# Minibinder variants against ribosomal silencing factor RsfS

The target was ribosomal silencing factor RsfS from Spirochaetes bacterium RBG_16_67_19.

Target sequence: MEDTARTDALAVARLLEEHRGEDVVVLDVGEAAGWTDYFVIATLASSVRRRGVLRAVGAYLEARDIPRLNPHRLQPEGEGWILLDCGRMVIHLMDPEARAFYELEKLWFRSQALYSSNSSRSSSSSSS

Starting binder sequence: PLTEKELSVMFLAGIAETYVDDPGEIPKKAKEIIETLGDEEAIKKAIELVKEAREESKKKLAAQ

Predicted complex (target, then binder):
Amino acid sequence: MEDTARTDALAVARLLEEHRGEDVVVLDVGEAAGWTDYFVIATLASSVRRRGVLRAVGAYLEARDIPRLNPHRLQPEGEGWILLDCGRMVIHLMDPEARAFYELEKLWFRSQALYSSNSSRSSSSSSS
Amino acid sequence: PLTEKELSVMFLAGIAETYVDDPGEIPKKAKEIIETLGDEEAIKKAIELVKEAREESKKKLAAQ
Repeated sequence: MEDTARTDALAVARLLEEHRGEDVVVLDVGEAAGWTDYFVIATLASSVRRRGVLRAVGAYLEARDIPRLNPHRLQPEGEGWILLDCGRMVIHLMDPEARAFYELEKLWFRSQALYSSNSSRSSSSSSS
Repeated sequence: PLTEKELSVMFLAGIAETYVDDPGEIPKKAKEIIETLGDEEAIKKAIELVKEAREESKKKLAAQ
């Protein structure tokens, strides 16, 4: 009945926050992207922490039987950006430089944030 | 400062590269997209790069 990809994206976002991910967001990108439905994005400053979080995320995906569709080009020291394609969601683990450079929330204005770790801005009127 | 087109195409090309062992011509194609296409066409073309790389990855995983 429920959209399991949406539920999984929100669960991963909370997992990232528990592992000290900052500025965690979930974006609904289904119409904009075309190949996936959700981006789950977190900022993590150190490569050691990004790799540790990757293990926690991997355990979640395995427990949920969610396959990874990219054969994992993991080069965290070189890029500061690890990407996991989980089918209907794509997880972005970014260092602060990459996160600030791309500004994904602004870049994909057609998408709508479903989750933000700093959403104290209160629910208001997301409409114009 | 890069434009939204340039950032979008670079972002999408970076995604496409995660599906393949050798990025090959992806950076070159991204540059051509930025230089030759308008904003919406450039983003659509860059999305096609992602889709093509993703489908190739899925075929390789299924064939193993």

All structures and binding outcomes here were computed, and none was checked by experiment.

## 1. p.Tyr19Lys + p.Ser57Val

In the starting design, the first parent, binder Tyr19 (helix 1) lay against target Asn70 and hydrogen-bonded to Asp85. Binder Ser57 (helix 3) hydrogen-bonded to the backbone of target Leu69.

The variant was a far poorer predicted binder and could not be placed reliably on the target. Both hydroxyls were gone, so either loss may have mattered.

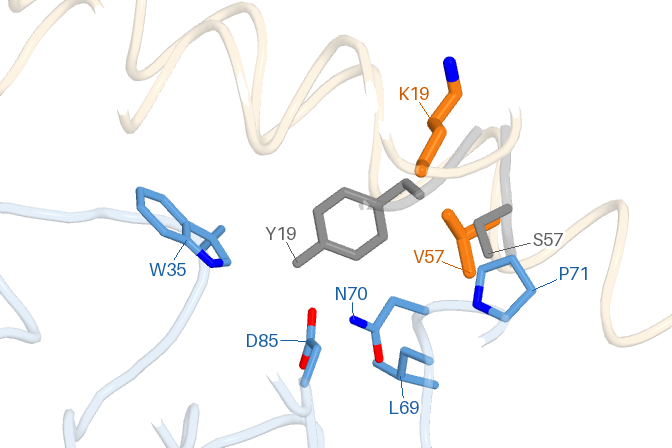
p.Tyr19Lys + p.Ser57Val on the parent's pose near target Leu69, Asn70 and Asp85, with old side chains gray, new ones orange and target residues blue. In every panel, a dashed line is a polar contact in that particular model; the text counts only contacts that most of the models share.

## 2. p.Leu7Ala + p.Tyr19Asp

Both positions were in binder helix 1, where Leu7 touched target Phe101 and Tyr19 met target Asn70 and Asp85.

Predicted binding was much worse, with no dependable binding mode. Aspartate would bring a negative charge toward target Asp85, while alanine offers little hydrophobic surface.

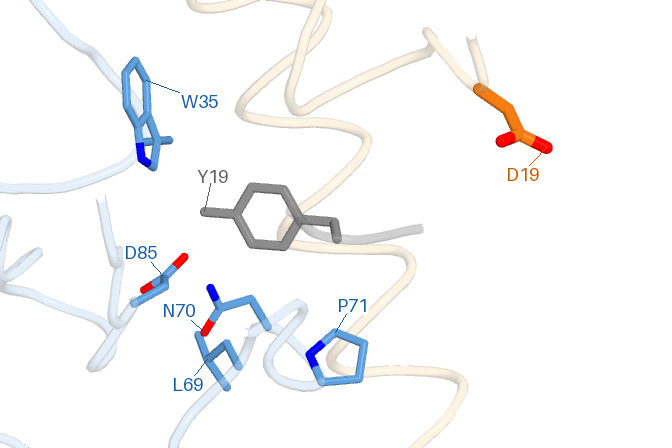
p.Tyr19Asp on the parent's pose, with target Trp35, Asn70 and Asp85.

## 3. p.Ser8Val + p.Val50Phe

Binder Ser8 (helix 1) grazed target Leu107, and binder Val50 (helix 3) rested on target Trp35.

The pair was predicted to be harmful. Val8 met target Leu107 more fully and Phe50 kept the Trp35 contact, but the binder shifted. Despite gains elsewhere, binder Met10 lost target Phe101, and binder Phe11 lost target Phe39 and His92. The added bulk may have displaced helix 1.

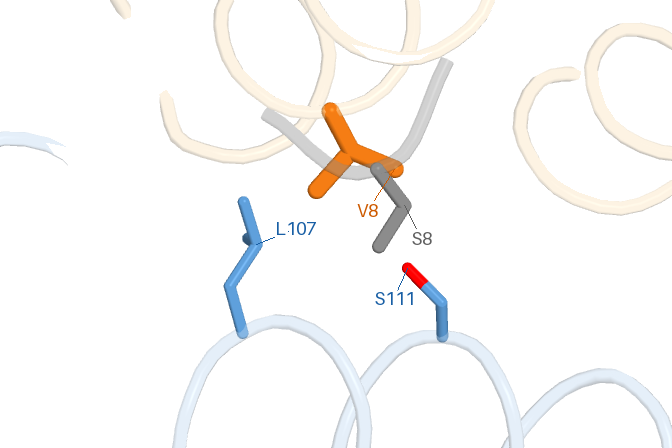
p.Ser8Val beside target Leu107 and Ser111.

## 4. p.Leu12Phe + p.Leu61Tyr

Binder Leu12 (helix 1) contacted target Trp35 and Trp108, while binder Leu61 (helix 3) touched target Leu69.

This variant was inferior by the score. Phe12 retained both tryptophans, but Tyr61 found no lasting partner. Losing the leucine-to-leucine contact was a plausible cost, although the phenylalanine could also have contributed.

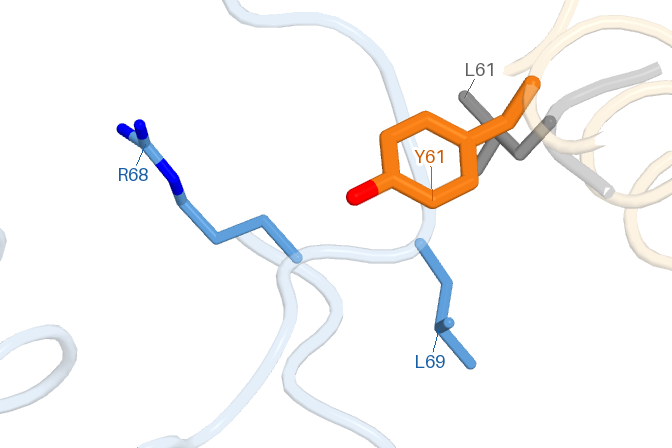
p.Leu61Tyr with target Arg68 and Leu69.

## 5. p.Tyr19Asn + p.Ile47Leu

Binder Tyr19 donated its hydrogen bond to target Asp85, and binder Ile47 (helix 3) leaned on target Trp35.

The mutations were predicted to be strongly deleterious. Leu47 still touched the tryptophan, whereas Asn19 made no consistent contact, and binder Ile15 lost target Trp81. Asparagine can donate hydrogen bonds but was probably too short to stand in for tyrosine.

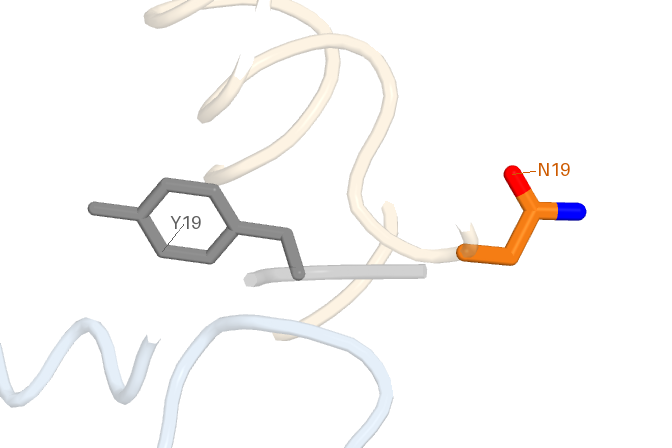
p.Tyr19Asn, with the parent overlaid on the variant's pose and no target residue near enough to draw.

## 6. p.Arg54Asn + p.Lys58Phe

In binder helix 3, Arg54 lay against target Trp35, hydrogen-bonded to the backbones of Trp35 and Gly87, and formed a salt bridge with Asp85. Binder Lys58 touched target Leu69.

The variant was predicted to bind far worse, and its position on the target was uncertain. Asparagine has neither the reach nor the charge of arginine, making position 54 the likelier cause.

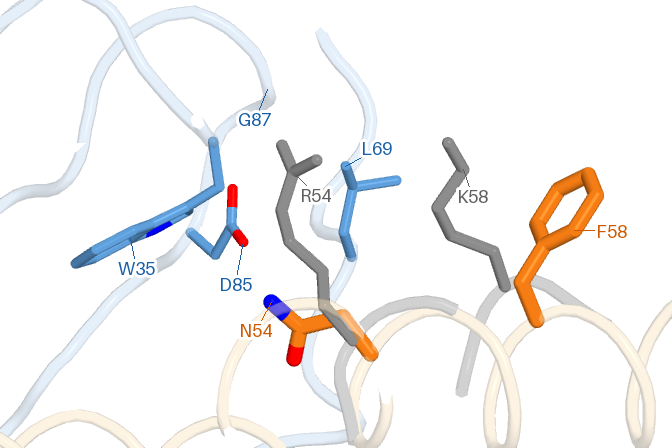
p.Arg54Asn + p.Lys58Phe on the parent's pose, with target Trp35, Leu69, Asp85 and Gly87.

## 7. p.Leu12Tyr + p.Tyr19Ala

Binder Leu12 touched target Trp35 and Trp108, and binder Tyr19 engaged target Asn70 and Asp85.

A much poorer predicted binder resulted, without a trustworthy docked structure. Alanine removed the ring and hydroxyl at position 19, and a tyrosine at 12 may have crowded the target's tryptophans.

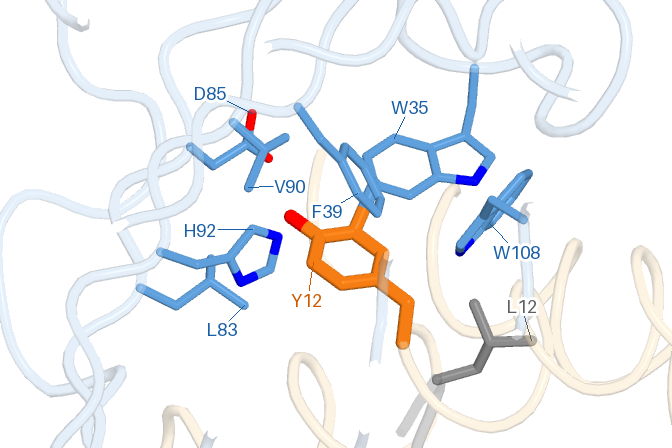
p.Leu12Tyr among target Trp35, Phe39, His92 and Trp108.

## 8. p.Met10Asn + p.Ile15Gln

In binder helix 1, Met10 touched target Phe101, and Ile15 sat against target Trp35, Trp81 and Leu83.

Together the mutations were predicted to be neutral, and the parent was kept. Asn10 only brushed target Tyr102, while Gln15 held Trp35 and Leu83 but lost Trp81. New contacts, including binder Thr18 with target Asn70 and Pro76, may have offset the lost hydrophobic surface.

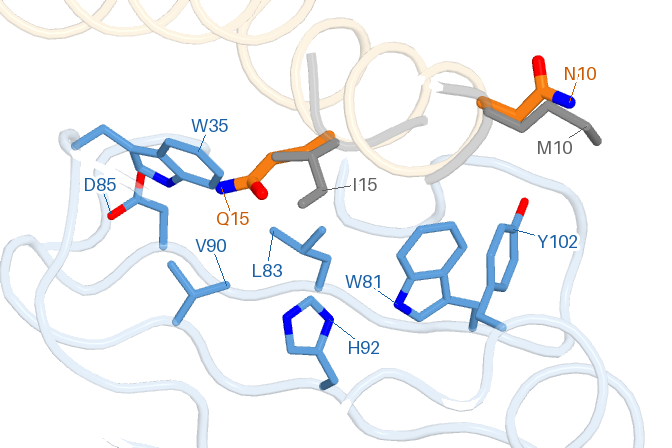
p.Ile15Gln + p.Met10Asn with target Trp35, Trp81, Leu83 and Tyr102.

## 9. p.Phe11Asp + p.Tyr19Ala

Binder Phe11 (helix 1) filled a pocket lined by target Phe39, Trp81, His92, Tyr102, Leu104, Leu107 and Trp108. Binder Tyr19 bonded to target Asp85.

The variant was far inferior by the score and had no well-defined placement. Burying a carboxylate among rings and leucines should be costly, but p.Tyr19Ala had already accompanied a similar drop, so the effects could not be separated.

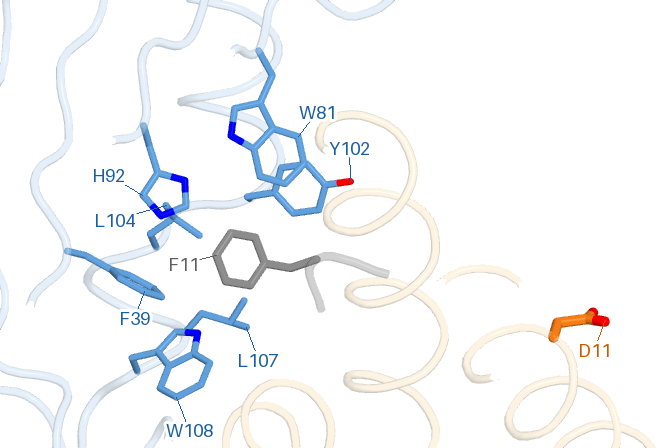
p.Phe11Asp on the parent's pose, amid target Phe39, Trp81, Tyr102 and Trp108.

## 10. p.Leu7Ile + p.Thr18Val + p.Ser57Lys

Binder Leu7 touched target Phe101, binder Thr18 (helix 1) touched target Leu83, and binder Ser57 bonded to the backbone of target Leu69.

This was a better predicted binder and became the parent. Ile7 met target Tyr102 and Leu107, and Val18 added target Asn70, Arg73 and Pro76 to Leu83. Lys57 only skimmed target Leu69, Pro71 and His72. Valine resembles threonine with a methyl in place of the hydroxyl, which may have suited the leucine and proline nearby, though no mutation was isolated.

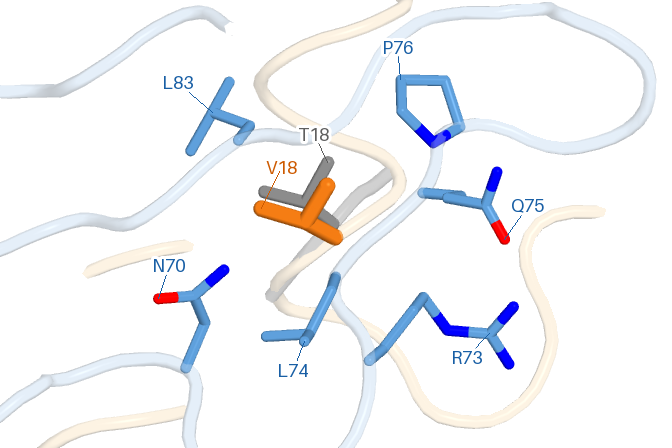
p.Thr18Val with target Asn70, Arg73, Pro76 and Leu83.

## 11. p.Ile7Arg + p.Val18Ala

In the new parent, Ile7 contacted target Tyr102 and Leu107, and Val18 nestled between target Leu83 and the loop carrying Arg73.

The variant was predicted to bind worse. Arg7 exchanged its hydrophobic contacts for a salt bridge with target Glu103, and Ala18 reached only Leu83. Binder Glu17 also lost its backbone hydrogen bond to target Arg73. The new charge pair apparently did not repay these losses.

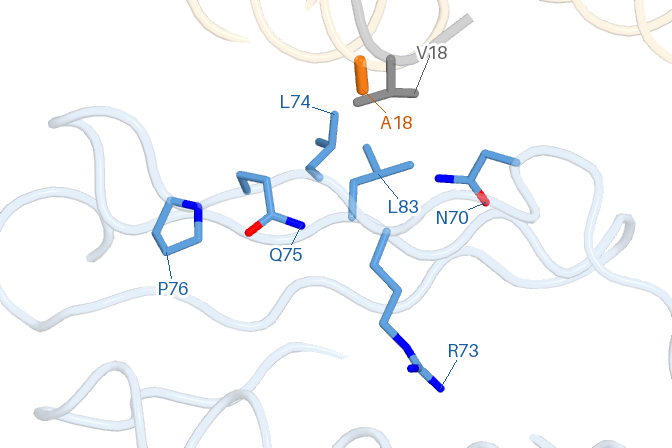
p.Val18Ala with target Asn70, Arg73, Pro76 and Leu83.

## 12. p.Phe11Ser + p.Tyr19Lys

Binder Phe11 occupied the target's aromatic pocket, and binder Tyr19 still met target Asn70 and Asp85.

These mutations were predicted to be very harmful, and no credible complex emerged. Serine would leave the pocket largely empty. Lysine could in principle pair with target Asp85, but neither variant carrying it at position 19 docked reliably.

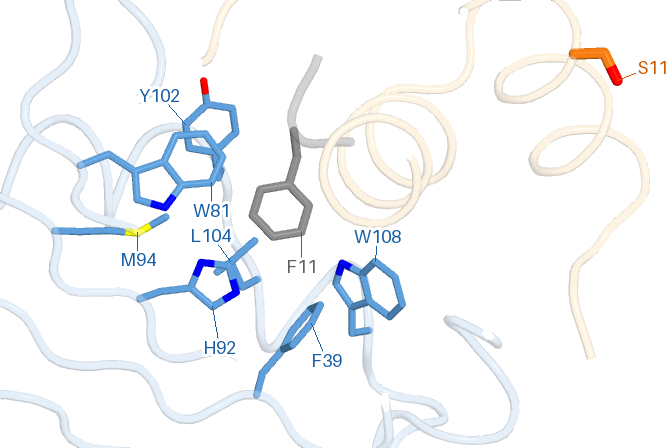
p.Phe11Ser on the parent's pose, with target Phe39, Trp81, His92 and Trp108.

## 13. p.Ser8Thr + p.Pro27Arg

Binder Ser8 made only glancing contact with target Leu107, and binder Pro27 (helix 2) had no regular partner on the target.

The pair was predicted to be beneficial, and both mutations were carried forward. Thr8 remained marginal, whereas Arg27 reached target Glu77 and formed a salt bridge. That added interaction, from a previously idle position, was the likelier source of the gain.

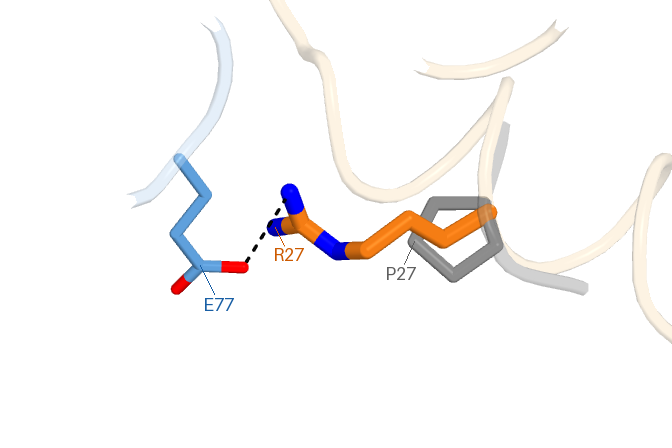
p.Pro27Arg with target Glu77.

## 14. p.Tyr19Gly + p.Lys57Glu

In this parent, Tyr19 kept its contacts with target Asn70 and Asp85, and Lys57 hydrogen-bonded to target His72.

The variant was predicted to bind much worse and lacked a reliable orientation. Glycine removed the side chain and tends to weaken helices, while glutamate reversed the charge at 57. The result matched every earlier replacement of binder Tyr19.

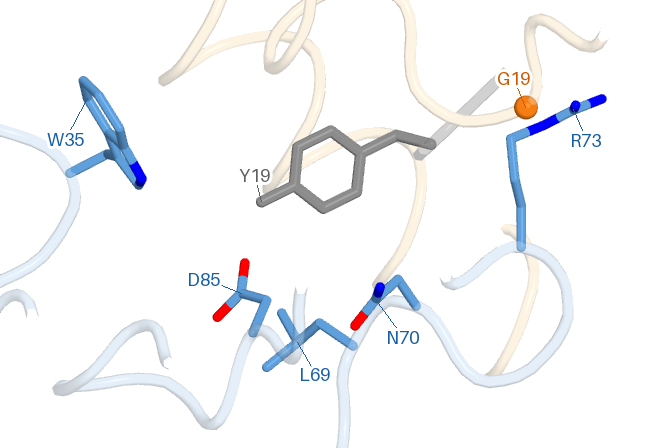
p.Tyr19Gly on the parent's pose, near target Asn70, Arg73 and Asp85.

## 15. p.Leu12Phe + p.Lys58Leu

Binder Leu12 lay against target Trp35 and Trp108, and binder Lys58 against target Leu69.

By the score, the variant was markedly inferior. Leu58 preserved the Leu69 contact, but this time Phe12 held neither tryptophan. Binder Glu4 and Ile7 lost target Leu107, and binder Leu61 lost target Leu69. A ring at 12 may have disturbed the fit, though the contacts did not explain why it behaved differently in variant 4.

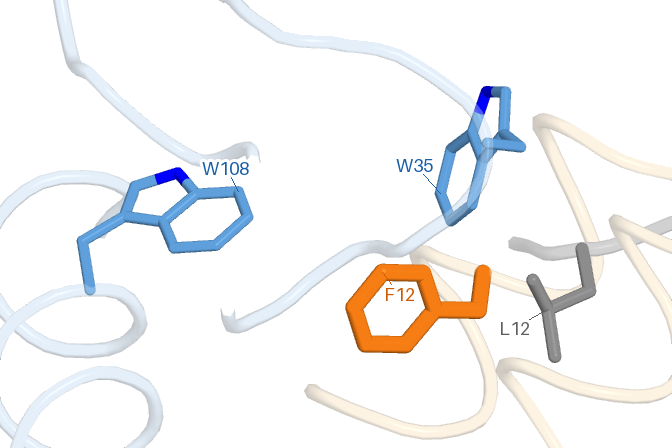
p.Leu12Phe with target Trp35 and Trp108.

## 16. p.Leu2Trp + p.Val18Leu

Binder Leu2, in the N-terminal loop, touched target Phe101. Binder Val18 contacted target Asn70, Arg73, Pro76 and Leu83.

The combination was predicted to be severely deleterious. Trp2 stayed on target Phe101, and Leu18 traded target Asn70 for Gln75. Binder Pro23 lost target Arg73, and the salt bridge from binder Arg27 to target Glu77 broke. The longer leucine may have pushed this target loop away.

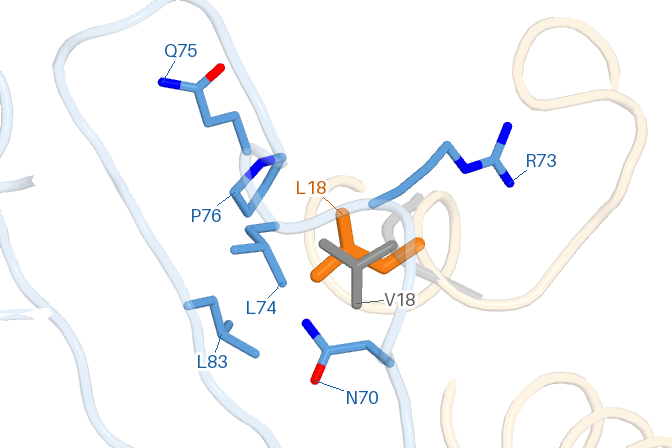
p.Val18Leu with target Asn70, Arg73, Gln75 and Pro76.

## 17. p.Glu4Leu + p.Phe11Tyr

Binder Glu4 (helix 1) touched target Leu107, and binder Phe11 sat in the pocket containing target His92.

The result was a poorer predicted binder. Leu4 kept the Leu107 contact, and Tyr11 stayed in the pocket with a new hydrogen bond to target His92. However, binder Ile7, Leu12 and Ile15 lost target Leu107, Trp108 and His92, respectively. Accommodating the hydroxyl may have loosened the surrounding fit.

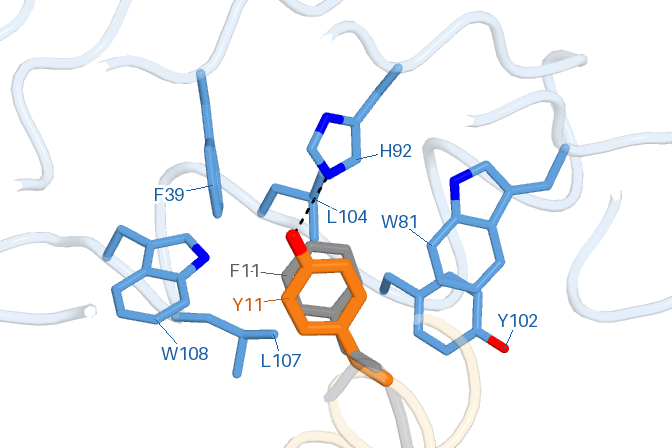
p.Phe11Tyr among target Trp81, His92, Tyr102 and Trp108.

## 18. p.Arg27Tyr + p.Arg54Asn

Binder Arg27 paired with target Glu77. Binder Arg54 paired with target Asp85 and bonded to the backbones of Trp35 and Gly87.

Predicted binding was far worse, and the complex could not be modelled with confidence. Earlier parents had docked without Arg27, whereas both p.Arg54Asn variants lost a defined placement, which pointed mainly to position 54.

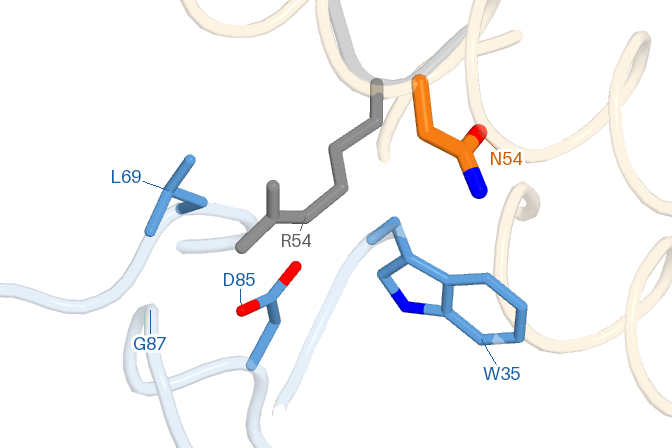
p.Arg54Asn on the parent's pose, with target Trp35, Asp85 and Gly87.

## 19. p.Glu4Asp + p.Glu17Ser

Binder Glu4 rested on target Leu107. Binder Glu17 (helix 1) hydrogen-bonded through its backbone to target Arg73 and also bonded to the backbone of target Glu77.

The variant was superior by the score and replaced the parent. Asp4 kept target Leu107 and gained a salt bridge with Lys106, despite lying near the like-charged Glu103. Ser17 kept the bond to target Arg73 and bonded to the backbone of Pro76. Either the new salt bridge or the removal of a negative charge near target Glu77 could have helped.

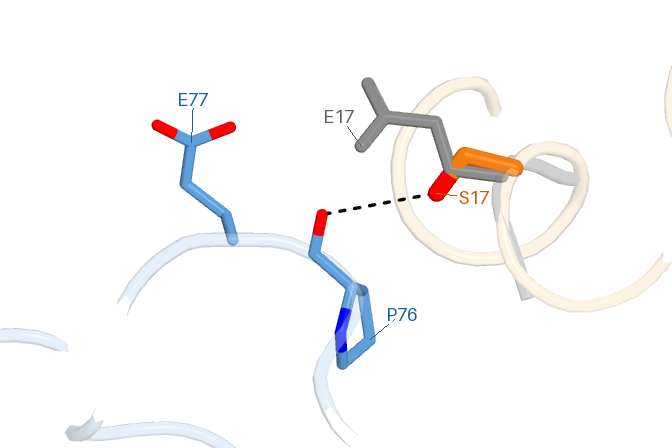
p.Glu17Ser with target Pro76 and Glu77.

## The final design and what the target favored

Variant 19 was the best overall, a far better predicted binder than the start, with a confidently modelled interface. It carried p.Glu4Asp + p.Leu7Ile + p.Ser8Thr + p.Glu17Ser + p.Thr18Val + p.Pro27Arg + p.Ser57Lys.

Final binder sequence: PLTDKEITVMFLAGIASVYVDDPGEIRKKAKEIIETLGDEEAIKKAIELVKEAREEKKKKLAAQ

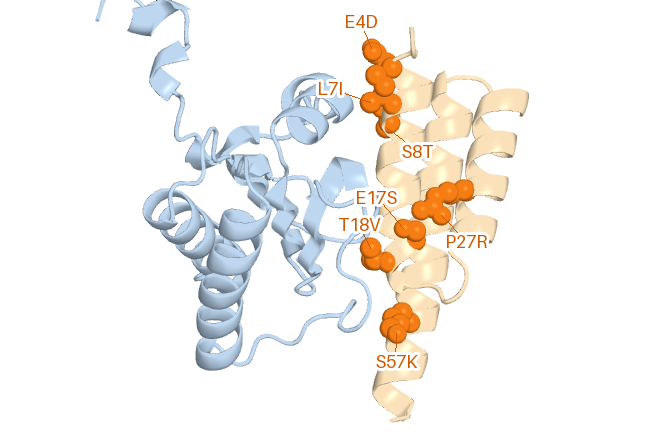
The final complex, with the target pale blue, the binder pale orange and side chains that differ from the start as orange spheres.

Because mutations always came in groups, preferences at single positions remained inferences. The predictions favored keeping three binder anchors: phenylalanine at 11 in the target's aromatic pocket, tyrosine at 19 bonded to target Asp85, and arginine at 54 linking that aspartate to the backbones of Trp35 and Gly87.

Around these, they favored moderately sized aliphatic binder residues: isoleucine at 7 against target Tyr102 and Leu107, leucine at 12 by target Trp108, valine at 18 against the target's Asn70 to Pro76 loop, and leucine at 61 on target Leu69. Binder positions 10 and 15 tolerated polar replacements together. At the rim, the better designs had binder Asp4 facing target Lys106, a small serine at 17 by target Pro76, arginine at 27 facing target Glu77, and lysine at 57 near target His72.

The predictions argued against replacing any anchor, adding aromatic bulk at binder positions 12, 50 or 61, making valine 18 smaller or larger, or gaining a polar bond at the cost of hydrophobic fit.